# Editing a minibinder against a bacterial HTH hxlR-type domain-containing protein

Target sequence: MRRTSYEQMNCSIASALDVVGEPWTLLIVRDAFYGVRRFDEFQENLGIARNVLTARLKKLVEAGVFRKTAYRQRPLRHEYRLTDKGAALFTVIVGLKQWGDRHGAAARSGKPMDLVDRSDGRPLEPVLIDAESGRRLELTNVRAVAGPGADQATRAFFERLALNRPPR

Starting binder: SAEEQDAVYARFLARAREELGLTEEQVRDVRDAIYDEDIPELPGFNRPLEAYPSEEAAYEAFRAFVEAYLGL

Backbone model:
């Protein structure tokens, strides 16, 4: 099934999926966090078809997630490096990892990869925190409301949700 | 199809390897460049194989790319 653009949706998650929602894309970004930079390295590590890898890398560069940089001139060869925008996908990759660890095969057989403190090697467990209060955020203590970028349909949707909200 | 195009590139690269005496490293460089580098347009990316008068004409364009890319 061919994916269509989500850019007509008034939704930041949909916009992010236009960049990273195709198969292989987040695995390519994951490998870039491991320090993989070259086309042949991506292809070998993932087993991805070369024409698919070409399309994914091109889109990641166009979206500003990667920067394509020459590392040799004769013959000309390039590598791909994460930008600051690309590095910001770290929390997305960690979220996917944690969900997979808890609900996939790793729940029985152990985590394939651990996140550790760079300085002392202590195991880390990332959590969502509200920056101002320091409170841990969970589904049960957060709700969504229309933001300043909401179009009329989005505002109407959240208004309907507020009118139908049970007390508490 | 992409599978048919990959097969054509593999045949062309094997032929160019023999005709030009390419090293294994040069073959790897060309293979990656076919898909990754933007140094003259390759047959089959911007011009389908049907647009050439023959497969031989397409091969001659591919070989010209290989020679230019490697500086031969």
């Amino acid at each position: 099934m061919r994916r269509t653009s989500y850019e007509q949706m008034n939704c930041s998650i949909a916009s992010a999926l236009d960049v990273v929602g195709e198969p292989w894309t987040l695995l390519i970004v994951r490998d870039a966090f491991y320090g993989v930079r070259r086309f042949d390295e991506f292809q070998e590590n993932l087993g991805i078809a070369r024409n698919v890898l070409t399309a994914r890398l091109k889109k990641l560069v166009e979206a500003g997630v990667f920067r394509k940089t020459a590392y040799r001139q004769r013959p000309l060869r390039h590598e791909y490096r994460l930008t600051d925008k690309g590095a910001a996908l770290f929390t997305v990759i960690v979220g996917l990892k944690q969900w997979g660890d808890r609900h996939g095969a790793a729940a029985r057989s152990g985590k394939p990869m651990d996140l550790v403190d760079r300085s002392d090697g202590r195991p880390l467990e990332p959590v969502l925190i509200d920056a101002e209060s320091g409170r841990r955020l969970e589904l049960t203590n957060v709700r969504a409301v229309a933001g300043p970028g909401a179009d009329q349909a989005t505002r109407a949707f959240f208004e309907r949700l507020a009118l139908n909200r049970p007390p508490r | 199809s992409a599978e048919e195009q990959d097969a054509v590139y593999a045949r062309f690269l094997a032929r160019a390897r023999e005709e030009l005496g390419l090293t294994e490293e040069q073959v790897r460089d060309v293979r990656d460049a076919i898909y990754d580098e933007d140094i003259p347009e390759l047959p089959g990316f911007n011009r389908p194989l049907e647009a050439y008068p023959s497969e031989e004409a397409a091969y001659e364009a591919f070989r010209a790319f290989v020679e230019a890319y490697l500086g031969l």

All structures and binding effects described here are computed predictions, not measurements.

## Step 1: Asp29Ala + Arg31Glu

The binder's Asp29 forms salt bridges with target Arg72 and Arg77 and touches Pro75, while binder Arg31 lies against the like-charged target Arg50. What happens when these helix 2 residues become alanine and glutamate?

The variant is far less likely to bind than the starting design, by the model, which cannot place it reliably. Losing the salt bridges may outweigh any relief of repulsion, though neither edit is isolated.

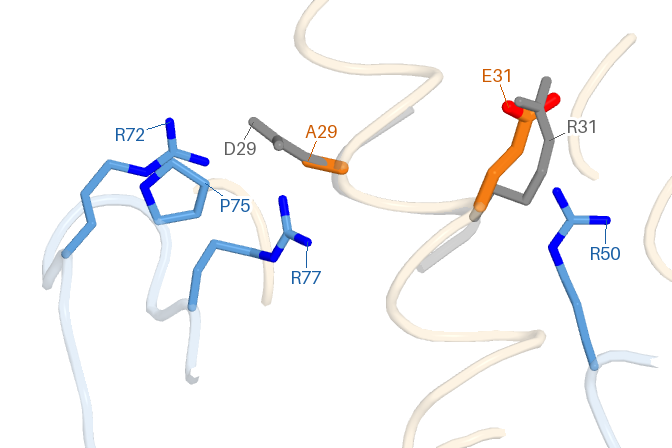
Asp29Ala + Arg31Glu overlaid on the earlier pose, with old side chains gray, new ones orange, and target Arg50, Arg72, Pro75 and Arg77 blue. Only one of the repeated predictions is pictured each time, with dashes for its possible hydrogen bonds; the discussion ignores those that don't recur across predictions.

## Step 2: Asp29Gln + Ile39Val + Tyr69Glu

Binder Tyr69, in helix 4, rests on target Pro75 and hydrogen-bonds to the Leu76 backbone. What if it becomes glutamate, while the binder's salt-bridging Asp29 turns neutral and its noncontacting loop residue Ile39 shrinks?

Predicted binding is much weaker, and no dependable complex emerges. Glutamine cannot form salt bridges, and glutamate probably replaces a ring poorly against proline.

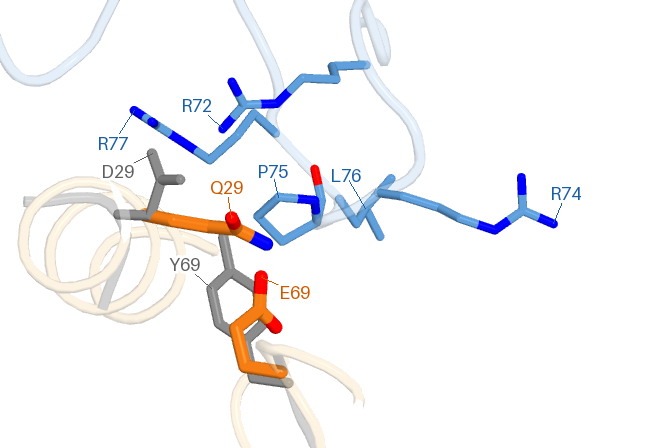
Asp29Gln + Tyr69Glu overlaid on the earlier pose, near target Arg72, Pro75, Leu76 and Arg77.

## Step 3: Asp32Tyr + Asp36Leu

Binder Asp32, in helix 2, pairs with target Arg77 beside target Asp40. In the following loop, binder Asp36 touches target Phe39 and hydrogen-bonds to Lys68 and Tyr80. How do tyrosine and leucine fare here?

By the model, binding becomes far less likely, with no settled placement. Larger, uncharged side chains may fit this polar network badly.

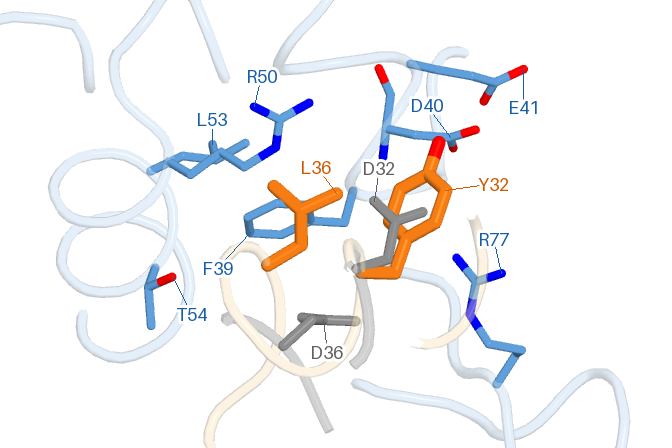
Asp32Tyr + Asp36Leu overlaid on the earlier pose, near target Phe39, Asp40, Thr54 and Arg77.

## Step 4: Glu3Asp + Ile34Val + Pro53Glu

The binder's Glu3 (helix 1), Ile34 (helix 2) and Pro53 (a loop) have no lasting contact with the target. What does editing them do?

Predicted binding is about the same, and the starting design remains the incumbent. The new residues also stay off the target, which may explain the tolerance.

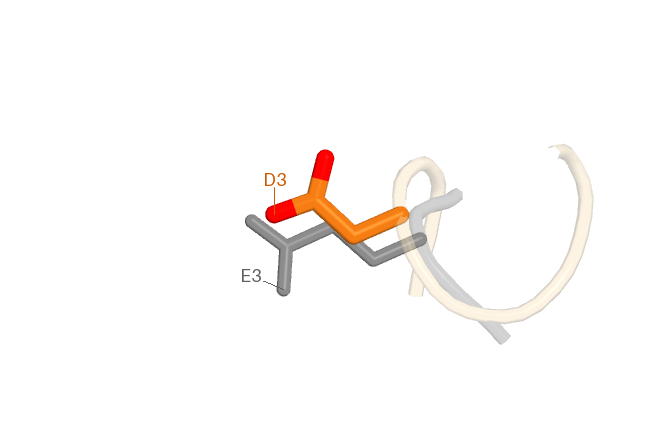
Glu3Asp, with no target residue close enough to draw.

## Step 5: Asp29Glu + Tyr69Leu

What if binder Asp29, paired with target Arg72 and Arg77, lengthens but stays acidic, while binder Tyr69, against target Pro75 and Leu76, becomes leucine?

The model finds binding far less likely and gives no trustworthy arrangement. Since the charge survives, the loss of tyrosine's ring and hydrogen bond is the likelier cause.

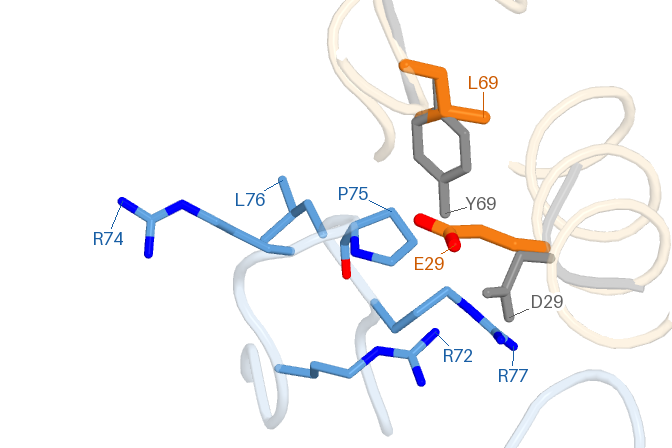
Asp29Glu + Tyr69Leu overlaid on the earlier pose, near target Arg72, Pro75, Leu76 and Arg77.

## Step 6: Asp32Lys + Tyr35Arg + Asp36Asn

Binder Tyr35, in helix 2, nestles against target Phe39, Arg50 and Asn51, with a backbone hydrogen bond to Thr54. What follows when it and Asp32, the partner of target Arg77, turn positive, and binder Asp36, beside target Tyr80, turns neutral?

This design is predicted to bind much more weakly, and its position is unresolved. The target's arginines plausibly repel the added positive charges.

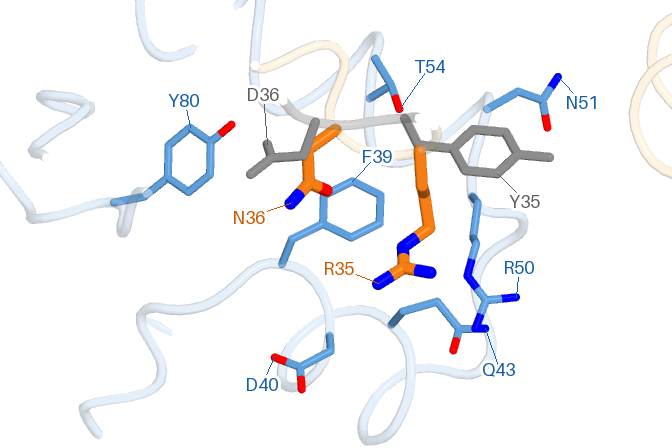
Tyr35Arg + Asp36Asn overlaid on the earlier pose, near target Phe39, Arg50, Asn51 and Tyr80.

## Step 7: Asp36Asn + Glu37Tyr

In the binder's loop, Asp36 meets target Phe39, Lys68 and Tyr80, while Glu37 pairs with target Arg77 and hydrogen-bonds to His78. What comes of removing both charges?

Binding is less likely by the model, and the docking is uncertain. An acidic loop probably suits this basic surface better.

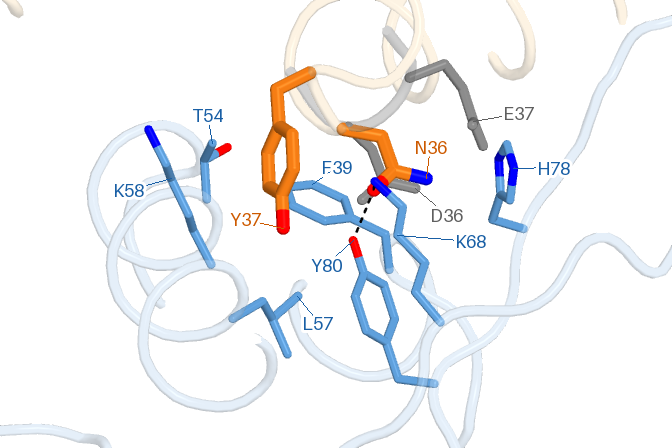
Asp36Asn + Glu37Tyr near target Phe39, Lys58, Lys68, His78 and Tyr80.

## Step 8: Val8Leu + Phe12Leu + Pro43Lys

The binder's Val8 and Phe12 (helix 1) and Pro43 (helix 3) make no consistent target contact. How do two leucines and a lysine compare?

The variant is predicted to bind far more tightly and becomes the incumbent, carrying all three edits forward. None of the new residues steadily touches the target, yet the interface shifts. Binder Asp32 gains contact with target Phe39, and binder Glu37 pairs with target Lys58. Binder Asp36 exchanges its Phe39 contact and its hydrogen bonds to target Lys68 and Tyr80 for one to His78.

Leucine favors helices and proline disrupts them, so a better-supported fold may be responsible, but no single edit can take the credit.

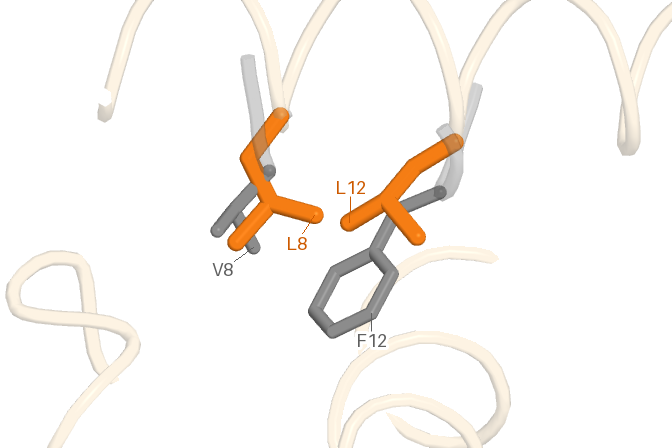
Val8Leu + Phe12Leu, with no target residue near enough to show.

## Step 9: Arg31Tyr + Ile39Phe + Leu70Pro

In the incumbent, Arg31 touches target Arg50, Ile39 touches target Leu76, and Leu70 in helix 4 touches target Pro75. What do two aromatic rings and a proline do here?

Modelled binding is much weaker, without a credible pose. Proline may distort helix 4, and the rings may crowd their neighbors.

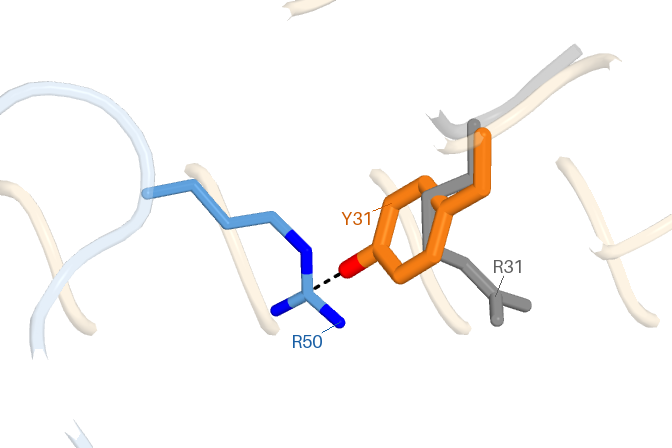
Arg31Tyr beside target Arg50.

## Step 10: Ala2Glu + Glu25Trp + Tyr35Leu

The binder's Ala2 (helix 1) grazes target Asn51, its Glu25 (helix 2) pairs with target Arg72, and its Tyr35 lies against target Phe39, Arg50 and Asn51. What if all three change?

The model rates binding far less likely and cannot settle on a complex. Losing both a salt bridge and the tyrosine's packing could explain this.

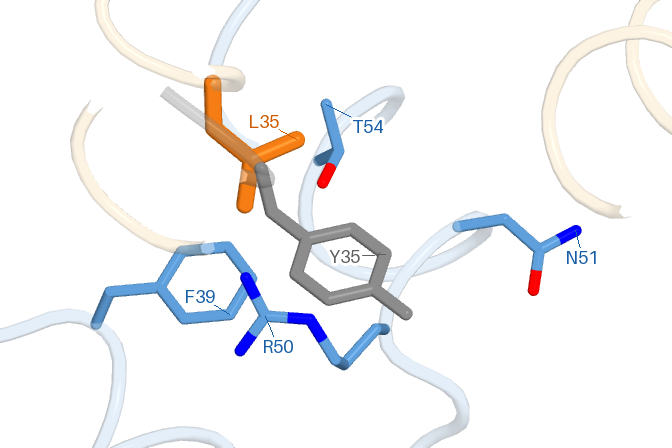
Tyr35Leu among target Phe39, Arg50, Asn51 and Thr54.

## Step 11: Tyr35Leu + Ile39Leu

How does leucine serve in place of both binder Tyr35, against target Phe39, Arg50 and Asn51, and binder Ile39, against target Leu76?

Much weaker binding is predicted, again without a reliable placement. Ile39Leu is chemically mild, so suspicion falls on Tyr35Leu: a flat ring can lie along phenylalanine and arginine as a branched chain cannot.

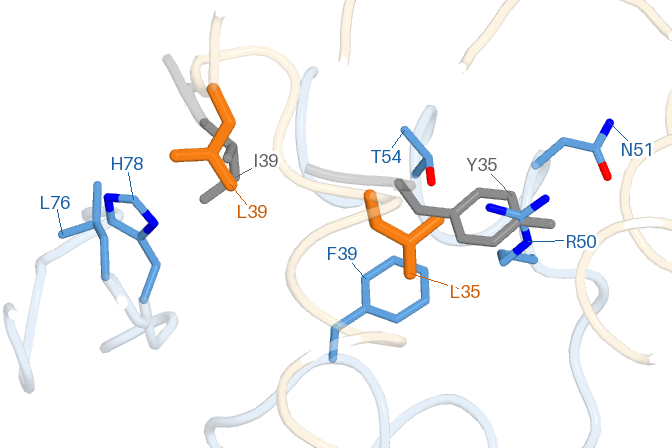
Tyr35Leu + Ile39Leu near target Phe39, Arg50, Asn51 and Leu76.

## Step 12: Asp29Glu + Leu70Tyr

Binder Asp29 bridges target Arg72 and Arg77, and both it and binder Leu70 touch target Pro75. What happens when each grows?

Predicted binding is essentially unchanged, so the incumbent stays. Glu29 keeps the Arg72 salt bridge, merely touches Arg77 and leaves Pro75, which Tyr70 still covers. A longer acid seems acceptable, pointing toward Tyr69Leu as the problem in step 5, although the background differs.

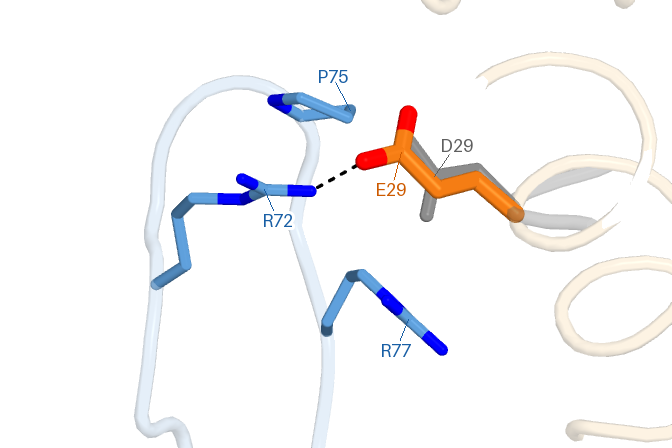
Asp29Glu near target Arg72, Pro75 and Arg77.

## Step 13: Asp6Tyr + Asp32Asn + Tyr35Asn

Binder Asp6, in helix 1, brushes target Arg50 and Asn51. Binder Asp32 meets target Phe39, Asp40 and Arg77, and binder Tyr35 covers target Phe39, Arg50 and Asn51. What if the first becomes tyrosine and the others asparagine?

The design is predicted to bind more weakly. Tyr6 leans on Arg50, and Asn32 hydrogen-bonds to Arg77 in place of a salt bridge. Asn35 retains only Phe39, suggesting that it is too small for the patch.

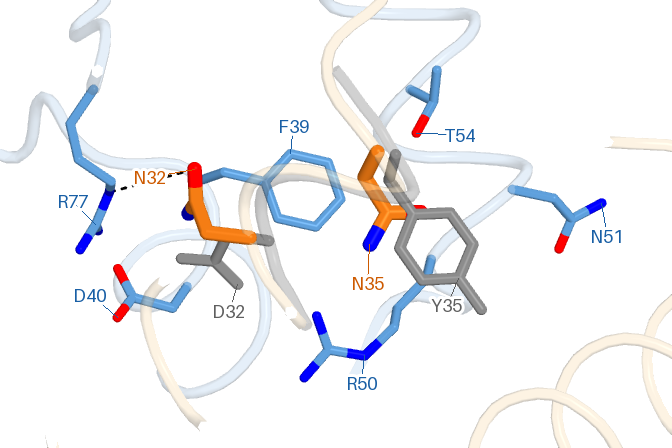
Asp32Asn + Tyr35Asn near target Phe39, Asp40, Arg50, Asn51 and Arg77.

## Step 14: Pro40Leu + Tyr69Trp

Binder Pro40, in helix 3, touches target Leu76, while binder Tyr69 contacts target Pro75 and hydrogen-bonds to the Leu76 backbone. How do larger side chains fare?

Binding becomes far less likely, by the model. Trp69 touches Pro75 and Leu76 but lacks the hydrogen bond, Leu40 has no stable target contact, and binder Leu70 loses Pro75. This target loop appears to need precise fit more than bulk.

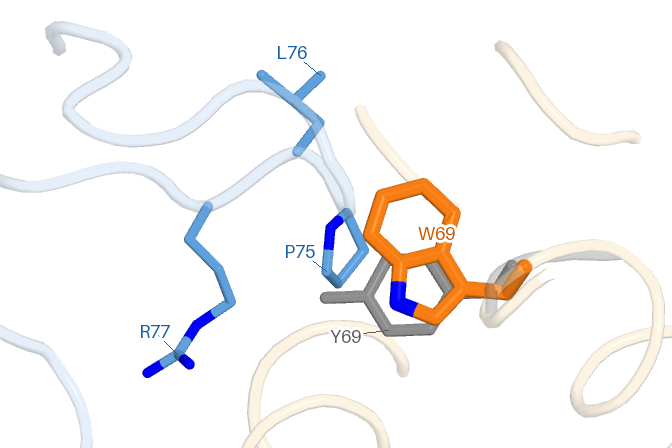
Tyr69Trp beside target Pro75, Leu76 and Arg77.

## Step 15: Ile34Leu + Pro48Ala

Neither Ile34 in the binder's helix 2 nor Pro48 in its helix 3 steadily contacts the target. What do leucine and alanine change?

Tighter binding is predicted, and both edits pass into the new incumbent. Neither new residue engages the target, so contacts do not explain the gain. Both favor helices more than their predecessors and may steady the fold.

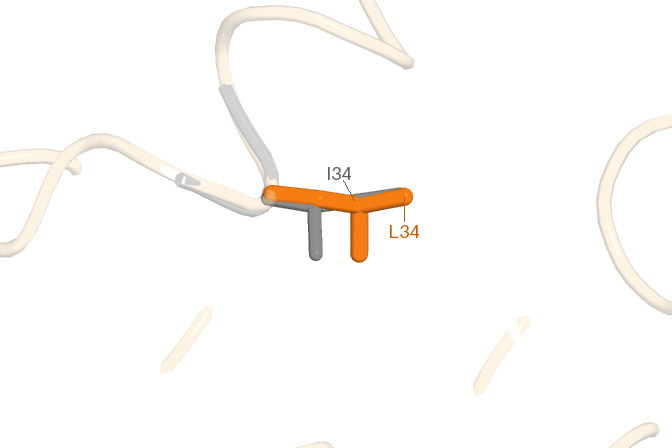
Ile34Leu, with no target residue within drawing range.

## Step 16: Tyr52Leu + Ala57Glu

What about the binder's Tyr52, in a loop, and Ala57, in helix 4, both without regular target contacts?

Computed binding stays about level, and the incumbent is kept. Leu52 and Glu57 likewise remain outside the interface, which probably accounts for the result.

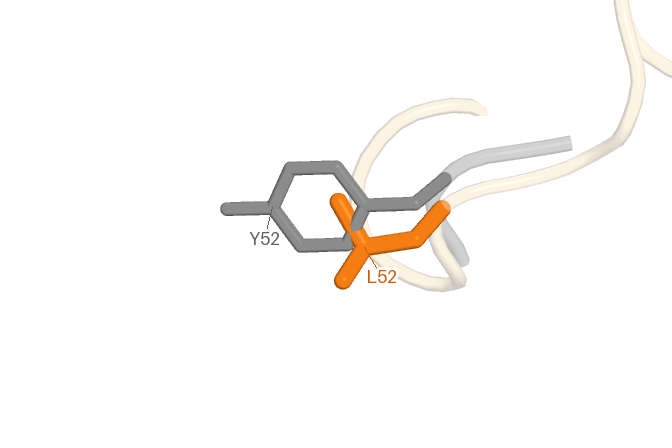
Tyr52Leu, with no target residue close enough to appear.

## Step 17: Tyr35Thr + Glu37Trp + Tyr69Phe

The binder's Tyr35 covers target Phe39, Arg50 and Asn51, its Glu37 pairs with target Lys58, and its Tyr69 holds target Pro75 and Leu76. What results from replacing all three?

The variant is predicted to bind far more weakly. Trp37 spreads across target Thr54, Leu57, Lys58, Val61, Lys68 and Tyr80 but forms no salt bridge. Thr35 loses Asn51, Phe69 loses Leu76 and its hydrogen bond, and binder Asp32 no longer rests against target Phe39 and Asp40. The added hydrophobic contact apparently cannot repay these losses.

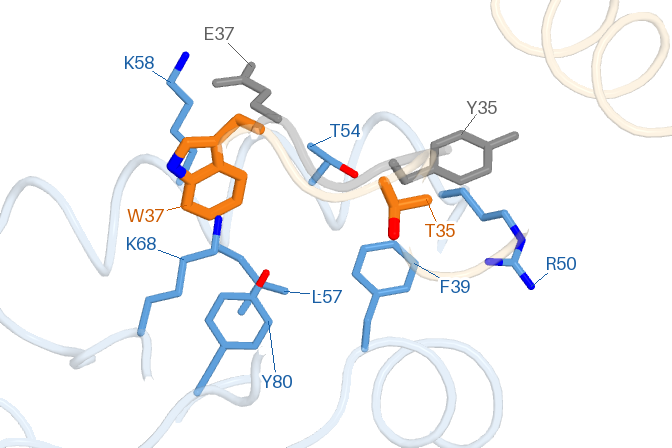
Tyr35Thr + Glu37Trp near target Phe39, Arg50, Thr54, Lys58 and Tyr80.

## Step 18: Asp32Asn + Glu37Asp + Leu49Glu

Binder Asp32 pairs with target Arg77 near target Asp40, binder Glu37 pairs with target Lys58, and binder Leu49 (helix 3) lies off the interface. What if they become neutral, shorter and acidic, respectively?

Predicted binding hardly moves, and the edits are not kept. Asn32 touches Arg77 and hydrogen-bonds to the Asp40 backbone, Asp37 only skims the target, and binder Tyr35 loses target Asn51. The new hydrogen bond and reduced repulsion from Asp40 may offset the lost salt bridges.

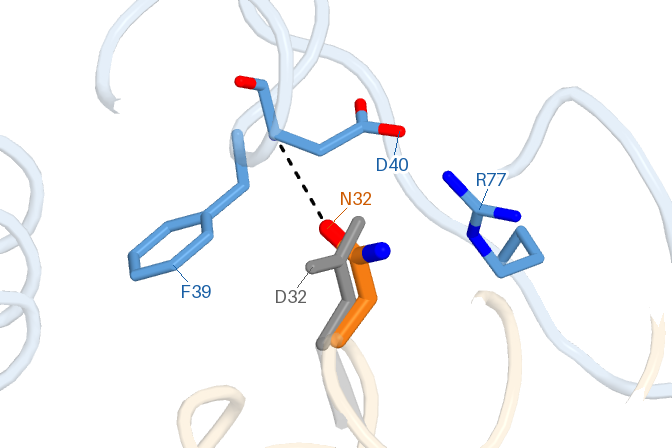
Asp32Asn near target Phe39, Asp40 and Arg77.

## The final design

The best design carries Val8Leu + Phe12Leu + Ile34Leu + Pro43Lys + Pro48Ala. It is predicted to bind far more tightly than the start, with a confidently modelled interface.

Final binder: SAEEQDALYARLLARAREELGLTEEQVRDVRDALYDEDIPELKGFNRALEAYPSEEAAYEAFRAFVEAYLGL

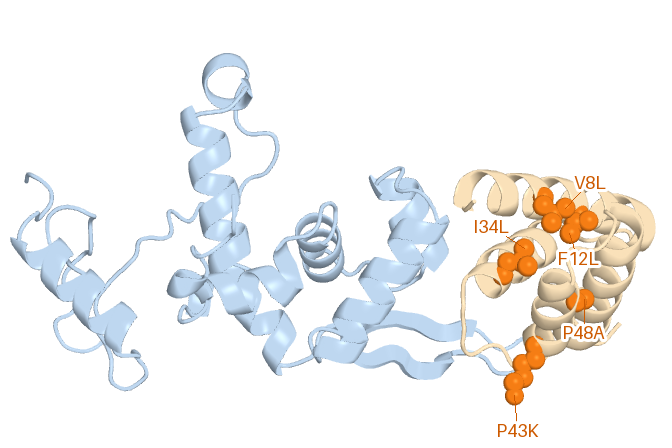
The final complex, with the target pale blue, the binder pale orange and side chains that differ from the start as orange spheres.

## What this target wants from a binder

The predictions favor acids facing the target's basic residues: binder Glu25 at target Arg72, Asp29 at Arg72 and Arg77, Asp32 at Arg77, Glu37 at Lys58, and Asp36 and Asp38 at Lys68. Conservative edits at binder positions 29, 32 and 37 can be tolerated.

They also favor two binder tyrosines: Tyr35 against target Phe39, Arg50 and Asn51, and Tyr69 against target Pro75 and Leu76, with a hydrogen bond to the Leu76 backbone. Every variant replacing either has weaker predicted binding, though each includes other edits. The binder's Ile39 and Leu70 add hydrophobic contact with that same target loop.

The predicted gains come from grouped, helix-friendly edits away from the interface, including replacing prolines. The predictions argue against stripping several acids, exchanging them for bulky hydrophobic residues, or adding positive charge opposite the target's arginines.